Scientist: The target is a helix-turn-helix DNA binding domain protein: MAEPRTLADVVERVVTLAHHDPDAAPVVSAAHGHKAPHILDGQPNTMIAGVLELGPALERGLSWNVAPASTLLRSLNHRWATPADVARAEWLDRVVEAEQSGATRLDAIRAAGEVPR

The starting minibinder is: MKLVDKAIEKYGATSALELAMALVLVKESGELSKKERKELKKEALEYFKENFAGLDPASYKASKKVLKQGLEYLVKD

Predicted complex (target, then binder):
């Protein structure tokens, strides 16, 4: 079980994944309302699922397997202490939303807008 | 020792999402009867109310929602 990362670290690792595999896109699933689930066939499907090291058990809950990044982060005891953390969580939510619609990794971070510091 | 305490110890759960995952793993182990899984559900919800009361309202709400999905999975056939 991995310890929670800071929101800054989560953002940084998502950006790194997007630049490493920019054309990769998650598999969209009809069983999940035509959204890309975080875990598919026991493996990370979205960038944030990989960065947060979410396990295959997440696949058992339909609504949590398509939950916004902020829901996952809050339920892992991440603290949102500063305005910068709010911006980071909102950016990550936009990345997840774009990925869940089938965007490539690079397109998802571009759609989310300026990377928060 | 309560069933929830054994689950937390075995899987090392320190957050609501981790607890929900532990409940999934307990269900999938096949080691508990349906009656025991219903008791574990009761214990897990009680544990959450006692140990996560200090979260800010948004985090408490998100955490409870995630835990409830694990509880539903735990007791289904």
């Amino acid at each position: 079980m991995a310890e929670p990362r800071t929101l800054a670290d989560v953002v940084e690792r998502v950006v790194t994944l997007a630049h490493h595999d920019p054309d990769a896109a998650p598999v969209v699933s009809a069983a999940h309302g035509h959204k890309a689930p975080h875990i598919l066939d026991g493996q990370p499907n979205t960038m944030i699922a990989g960065v947060l090291e979410l396990g295959p058990a997440l696949e058992r809950g339909l609504s949590w397997n398509v939950a916004p990044a902020s829901t996952l982060l809050r339920s892992l005891n991440h603290r949102w202490a500063t305005p910068a953390d709010v911006a980071r969580a909102e950016w990550l939510d936009r990345v997840v939303e774009a990925e869940q619609s089938g965007a490539t990794r690079l397109d998802a971070i571009r759609a989310a807008g300026e990377v928060p510091r | 020792m309560k069933l929830v305490d054994k689950a937390i110890e075995k899987y090392g759960a320190t957050s609501a999402l981790e607890l929900a995952m532990a409940l999934v793993l307990v269900k999938e182990s096949g080691e508990l009867s349906k009656k025991e899984r219903k008791e574990l559900k009761k214990e897990a919800l009680e544990y959450f109310k006692e140990n996560f009361a200090g979260l800010d309202p948004a985090s408490y709400k998100a955490s409870k929602k995630v835990l409830k999905q694990g509880l539903e999975y735990l007791v289904k056939d």

Colleague: Every structure and binding outcome here is a computed prediction, not a measurement.

Scientist: What would you expect the binder edits Glu18→Gln and Gln69→Glu to do to binding?

Colleague: They are predicted to strengthen it, so this mutant becomes the template for further edits. In helix 2, Gln18 rests against target Leu76, which glutamate only grazes; a neutral amide may suit that greasy neighbour better. In helix 4, Glu69 hydrogen-bonds to target Ser63 and Trp64, much as glutamine does, and binder Leu17 now reaches that tryptophan too. Neither edit can be credited alone.

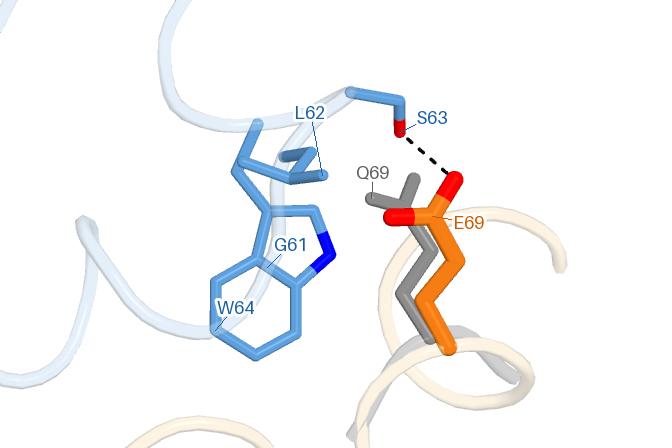
Gln69→Glu beside target Gly61, Leu62, Ser63 and Trp64, with the old side chain gray, the new one orange and the target blue. These views use one predicted model apiece and draw its polar contacts as dashes; some don't hold up in repeat predictions, and the text doesn't count them.

Scientist: How would you characterise the effect of Leu25→Glu, Ala58→Glu and Glu69→Gln?

Colleague: Favourable: predicted binding improves, and all three enter the template. Position 25 in helix 2 still meets target Ala57, and position 58 in helix 4 still meets target Arg74, whose charge may welcome an acid. The restored Gln69 touches target Leu62 and hydrogen-bonds to target Ser63. Target Trp64 trades binder Ala20 and Val24 for Lys65, while binder Leu17 leaves target Leu58.

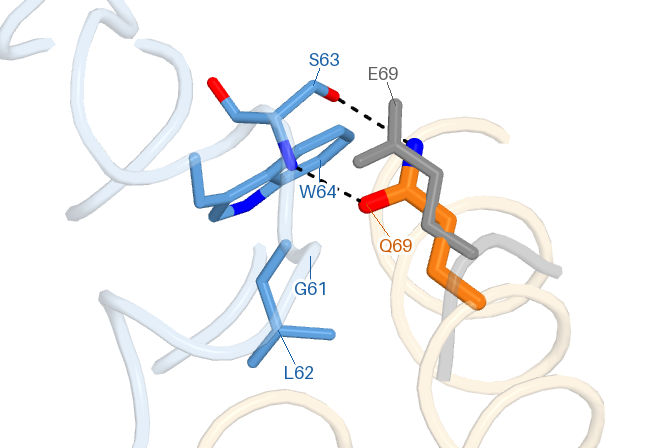
Glu69→Gln beside target Gly61, Leu62, Ser63 and Trp64.

Scientist: Is the mutant with Glu28→Ile and Ala62→Leu an upgrade or a downgrade?

Colleague: A predicted upgrade, and the new template. In helix 4, binder Leu62 settles against target Trp64, Thr71 and Arg74, which alanine hardly reaches, and binder Ser59 gains a hydrogen bond to that arginine. Position 28 in helix 2 only skims target Arg60 either way. Better filling at 62 is a plausible reason, though the edits come together.

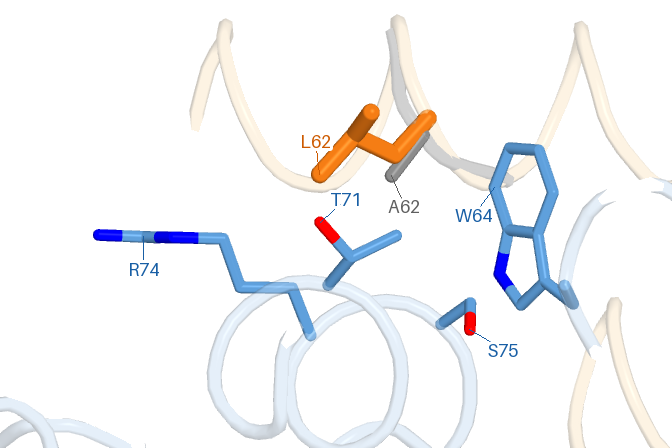
Ala62→Leu among target Trp64, Thr71, Arg74 and Ser75.

Scientist: Would Ser59→Lys with Ser63→Gly bind more weakly than the template, or more strongly?

Colleague: Far more weakly, by prediction. Lys59 gives up serine's hydrogen bond to target Arg74, though it stays alongside and bonds to target Asn77 and the His78 backbone. Gly63 loses faint contact with target Arg74 and Ser75, and may loosen helix 4. Binder loop residues Thr14 and Ser15 also let go of target Asn77.

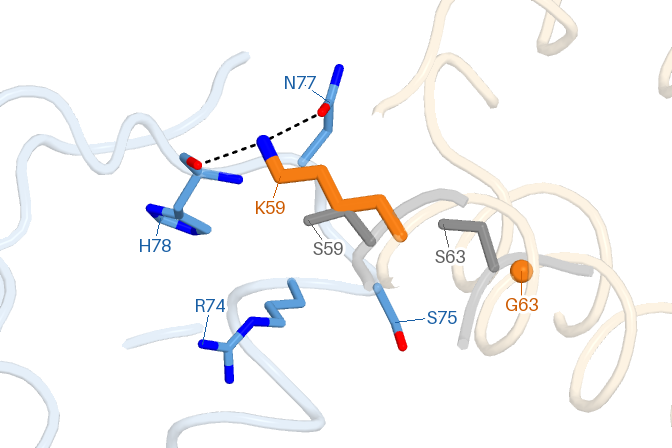
Ser59→Lys and Ser63→Gly near target Arg74, Ser75, Asn77 and His78.

Scientist: Where does the mutant with Glu25→Leu, Ile28→Glu and Leu62→Ala land relative to the template?

Colleague: Far below it in predicted binding. Leu25 keeps target Ala57 and Glu28 forms a salt bridge with target Arg60, but Ala62 loses target Thr71 and scarcely reaches Trp64 and Arg74. This again suggests that bulk at 62 matters, without isolating it.

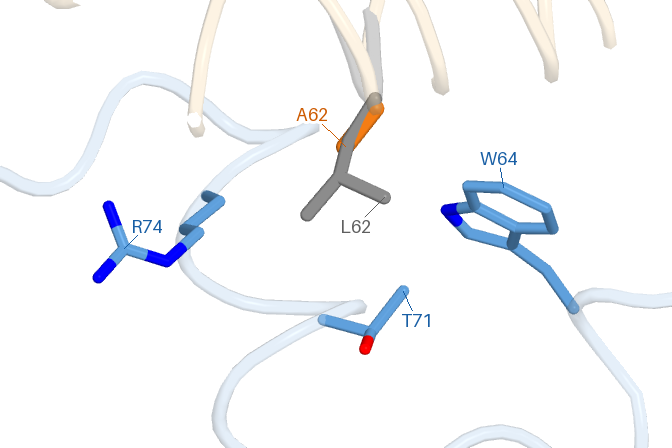
Leu62→Ala facing target Trp64, Thr71 and Arg74.

Scientist: Does Leu55→Thr with Val66→Ser retain less affinity than the template?

Colleague: Yes, it is computed to retain far less. In helix 4, Ser66 stays against target Trp64 and adds a hydrogen bond, yet valine's hydrocarbon may suit the ring better. Loop position 55 loses its slight touch on target Asn77, and binder Val24 parts from target Leu62.

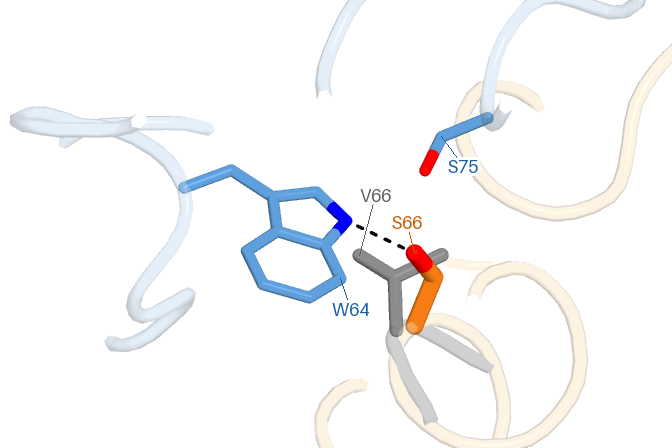
Val66→Ser beside target Trp64 and Ser75.

Scientist: What should Leu17→Phe and Leu55→Val do to binding, if anything?

Colleague: They are expected to weaken it greatly. Leu17, in helix 2, lies against target Trp64, Ser75 and Leu76, bonding backbone to backbone with Ser75. Phenylalanine additionally reaches target Leu54, Leu58 and Leu72, but that bond disappears, as do those from binder Thr14 and Ser15 to target Asn77 and Ser75. Val55 has no steady contact. The ring may displace the neighbouring loop.

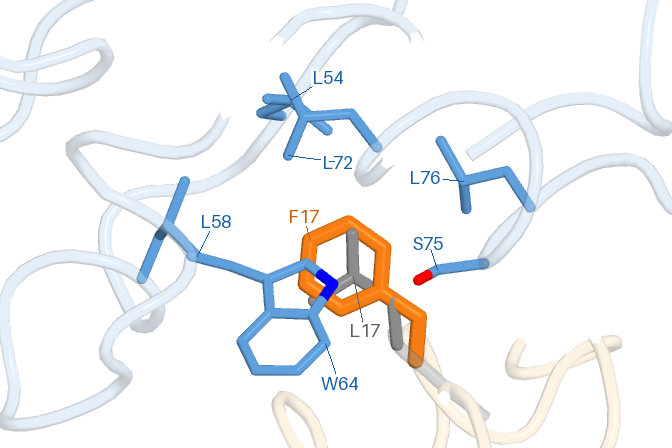
Leu17→Phe among target Leu54, Leu58, Trp64, Leu72, Ser75 and Leu76.

Scientist: What is the effect of Thr14→Asn with Leu17→Thr?

Colleague: Very unfavourable: predicted binding suffers badly. In the template, Thr14 touches target Met1 and makes a backbone hydrogen bond with target Asn77. The mutant cannot be placed reliably, so its contacts are unknown, but threonine may be too short and polar to replace leucine against target Trp64 and Leu76.

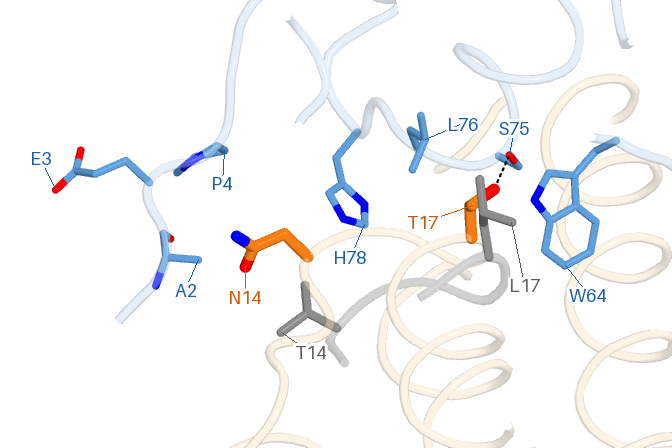
Leu17→Thr and Thr14→Asn with target Ala2, Glu3, Pro4, Trp64, Ser75, Leu76 and His78.

Scientist: Is Ala20→Val with Val24→Tyr a step up or down?

Colleague: A large predicted step down, with no dependable bound arrangement. In the template's helix 2, Ala20 brushes target Leu62, and Val24 nestles among target Ala57, Arg60 and Leu62. Both edits add bulk, so crowding is a reasonable guess.

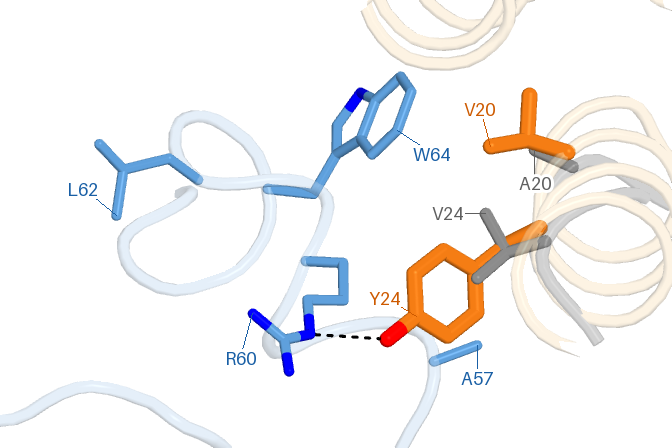
Val24→Tyr and Ala20→Val near target Ala57, Arg60, Leu62 and Trp64.

Scientist: Would Leu17→Phe, Glu58→Asp and Leu62→Met make binding weaker or stronger?

Colleague: Much weaker, as modelled. Phe17 again reaches extra target leucines, this time keeping its backbone bond, and Asp58 gains a salt bridge with target Arg74. However, binder positions 17, 62 and 65 all lose target Trp64, and binder Ser15 loses its bond to target Ser75. Uncovering the tryptophan may outweigh the gains.

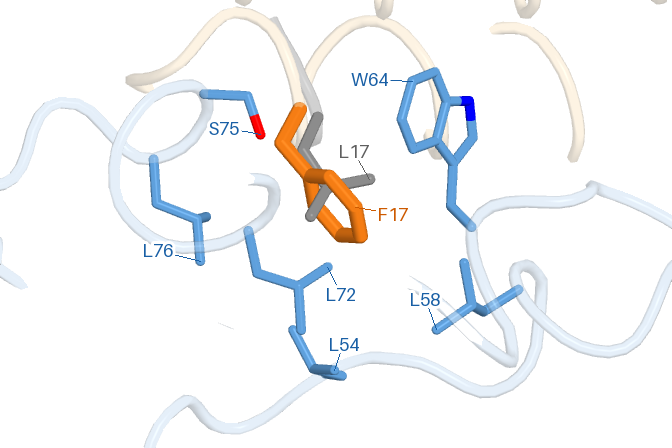
Leu17→Phe with target Leu54, Leu58, Trp64, Leu72, Ser75 and Leu76.

Scientist: Where does Gln18→Ile with Phe52→Met stand against the template?

Colleague: Below it, in the predictions. Ile18 meets target Leu76 just as glutamine does, so the greasier side chain finds no new partner. Loop position 52 loses its glancing contact with target Asn77, and binder Ser15 no longer bonds to the backbone of target Ser75. Either edit could be responsible.

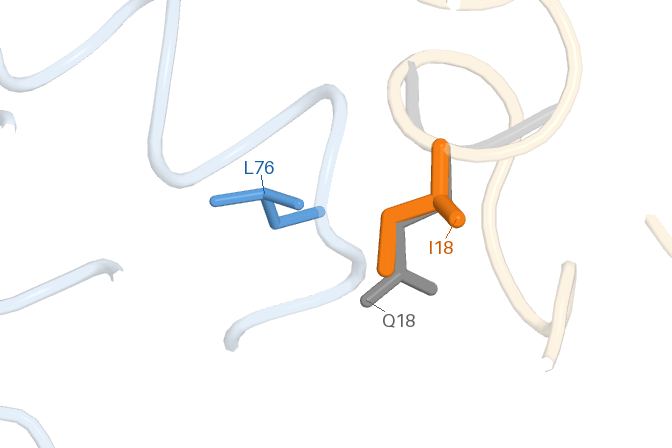
Gln18→Ile beside target Leu76.

Scientist: Does the mutant with Glu58→Gln and Leu62→Phe hold less affinity than the template?

Colleague: Yes, its predicted affinity is lower. Gln58 adds a hydrogen bond to target Arg74, and Phe62 keeps leucine's partners, while binder Thr14 and Val24 lose target Met1 and Leu62 respectively. The local contacts don't explain the drop; lost charge or a bulkier ring shifting the binder might.

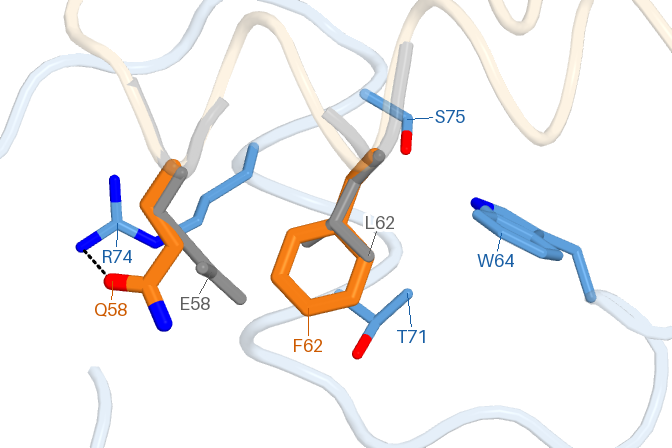
Leu62→Phe and Glu58→Gln near target Trp64, Thr71, Arg74 and Ser75.

Scientist: What do you expect from Thr14→Ser and Met21→Val?

Colleague: Much weaker predicted binding, and the binder's position becomes uncertain. In the template, Met21 extends from helix 2 to target Ala57 and Leu58. Valine is shorter and less comfortable in a helix, while serine lacks the methyl group that may help Thr14 meet target Met1. Either could contribute.

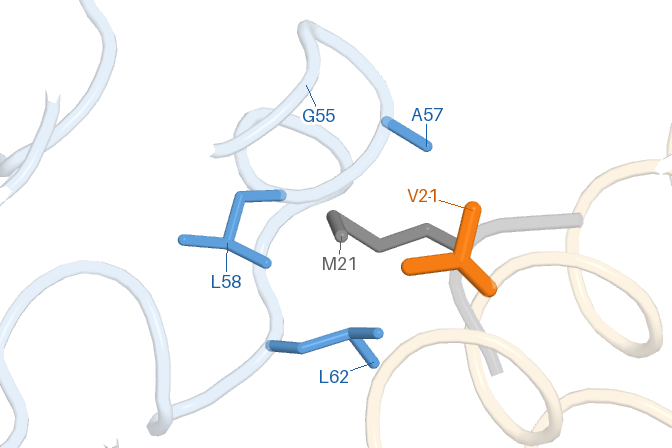
Met21→Val near target Gly55, Ala57, Leu58 and Leu62.

Scientist: How would you describe the effect of Leu17→Tyr, Val24→Ile and Ser63→Thr?

Colleague: Strongly unfavourable for computed binding, with no trustworthy complex to inspect. Tyrosine would bring a large ring and a hydroxyl to leucine's site by target Trp64 and Leu76, which may fit poorly. The other edits enlarge side chains facing target Ala57 and Arg74 respectively, so the cause stays open.

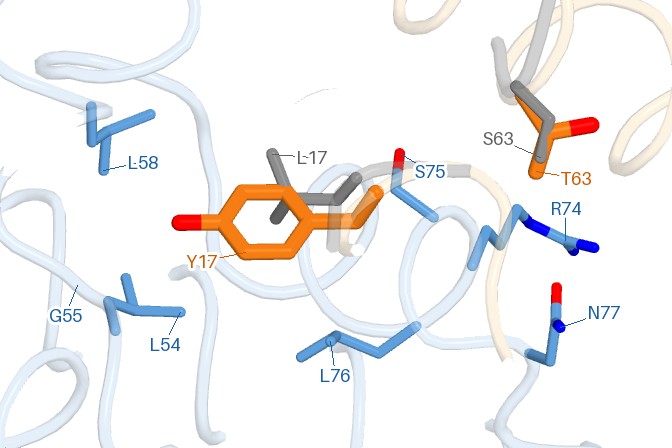
Leu17→Tyr and Ser63→Thr with target Leu54, Gly55, Leu58 and Arg74 through Asn77.

Scientist: Is Glu25→Asp with Tyr73→Lys an upgrade or a downgrade?

Colleague: A large predicted downgrade. The shorter Asp25 almost loses target Ala57. In helix 4, Tyr73 lies against target Arg60, whereas lysine hardly meets it, perhaps because like charges repel where an aromatic ring offers a favourable surface. Binder Ser15 also slips off target Asn77.

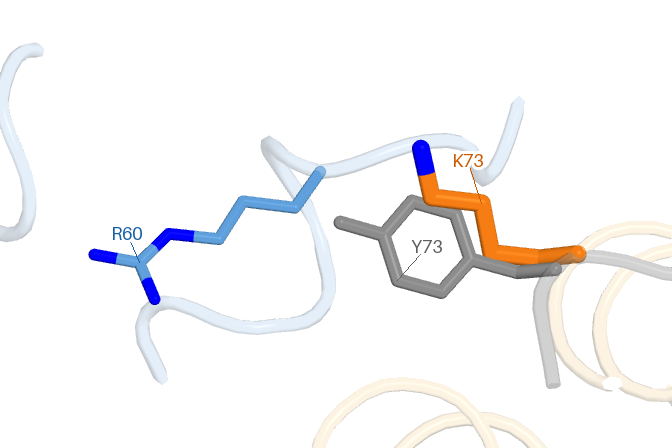
Tyr73→Lys beside target Arg60.

Scientist: Would Leu17→Asp, Leu55→Val and Ser59→Asp bind more loosely or more tightly?

Colleague: Far more loosely, the prediction says, and it settles on no clear binding mode. Asp17 would put a charge beside target Trp64 and Leu76, where shedding water is probably costly. The other edits alter residues that, in the template, brush target Asn77 and hydrogen-bond to target Arg74.

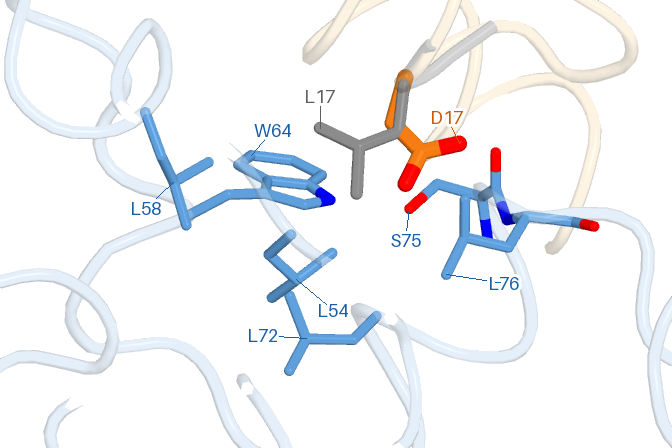
Leu17→Asp, laid onto the template's pose, among target Leu54, Leu58, Trp64, Leu72, Ser75 and Leu76.

Scientist: Where does Thr14→Tyr with Val66→Glu land?

Colleague: Far below the template in modelled binding, with a placement too doubtful to give contacts. Tyrosine may crowd threonine's spot by target Met1 and Asn77. Glutamate, like serine earlier, replaces a nonpolar neighbour of target Trp64 with a polar one.

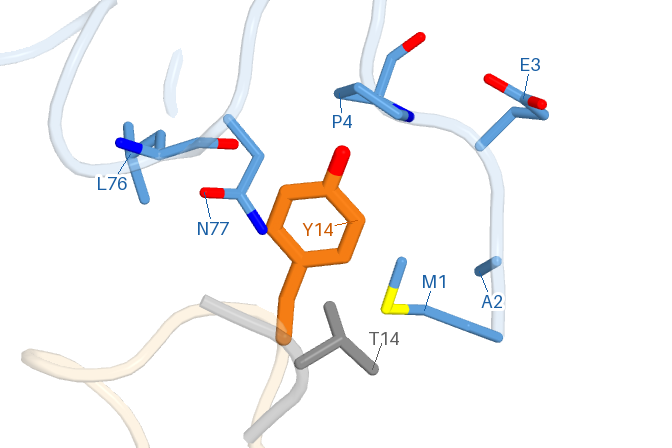
Thr14→Tyr, laid onto the template's pose, near target Met1 through Pro4, Leu76 and Asn77.

Scientist: Does the mutant with Ile28→Tyr, Glu58→Asp and Gln69→Met retain less affinity than the template?

Colleague: Yes, far less is predicted. Tyr28 leans on target Arg60, and binder Glu25 and Asp58 gain salt bridges with target Arg60 and Arg74 respectively. But Met69, though touching target Ser63 and Trp64, lacks glutamine's hydrogen bonds to that serine, and binder Ser15 loses its hold on target Ser75 and Asn77. Those losses may matter more than the new charge pairs.

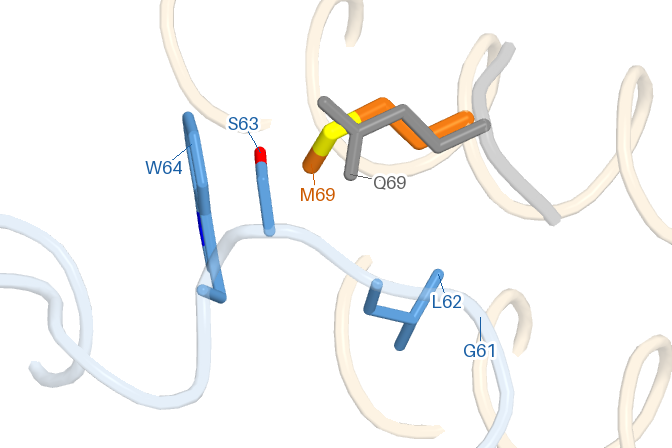
Gln69→Met beside target Gly61, Leu62, Ser63 and Trp64.

Scientist: Which design is best overall?

Colleague: The third mutant, carrying Glu18→Gln, Leu25→Glu, Glu28→Ile, Ala58→Glu and Ala62→Leu. It is predicted to bind far better than the start, with a confidently modelled interface.

Its sequence is: MKLVDKAIEKYGATSALQLAMALVEVKISGELSKKERKELKKEALEYFKENFAGLDPESYKLSKKVLKQGLEYLVKD

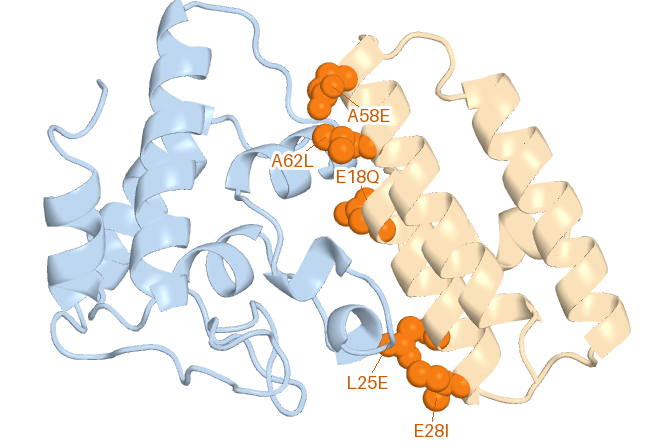
The final complex, with the target pale blue, the binder pale orange and side chains that differ from the start as orange spheres.

Scientist: What does this target want from a binder?

Colleague: The predictions favour moderately sized nonpolar side chains around target Trp64: leucine at binder positions 17 and 62, and valine at 66. Binder Met21 and Val24 cover the patch around target Ala57, with Glu25 alongside, while binder Gln18 meets target Leu76 and aromatic Tyr73 meets target Arg60.

They also favour keeping the polar links: binder Thr14, Ser15 and the Leu17 backbone with target Ser75 and Asn77, binder Gln69 with target Ser63, and binder Asp56, Glu58 and Ser59 around target Arg74.

Because the edits come in groups, each warning is an inference. The predictions lean against aromatic or polar residues at binder position 17, polar ones at 66, added bulk at 20 and 24, lysine at 73, and alanine, methionine or phenylalanine at 62. Avoid trading the established contacts for a new salt bridge or hydrogen bond, since several mutants gain one and are still predicted to bind worse.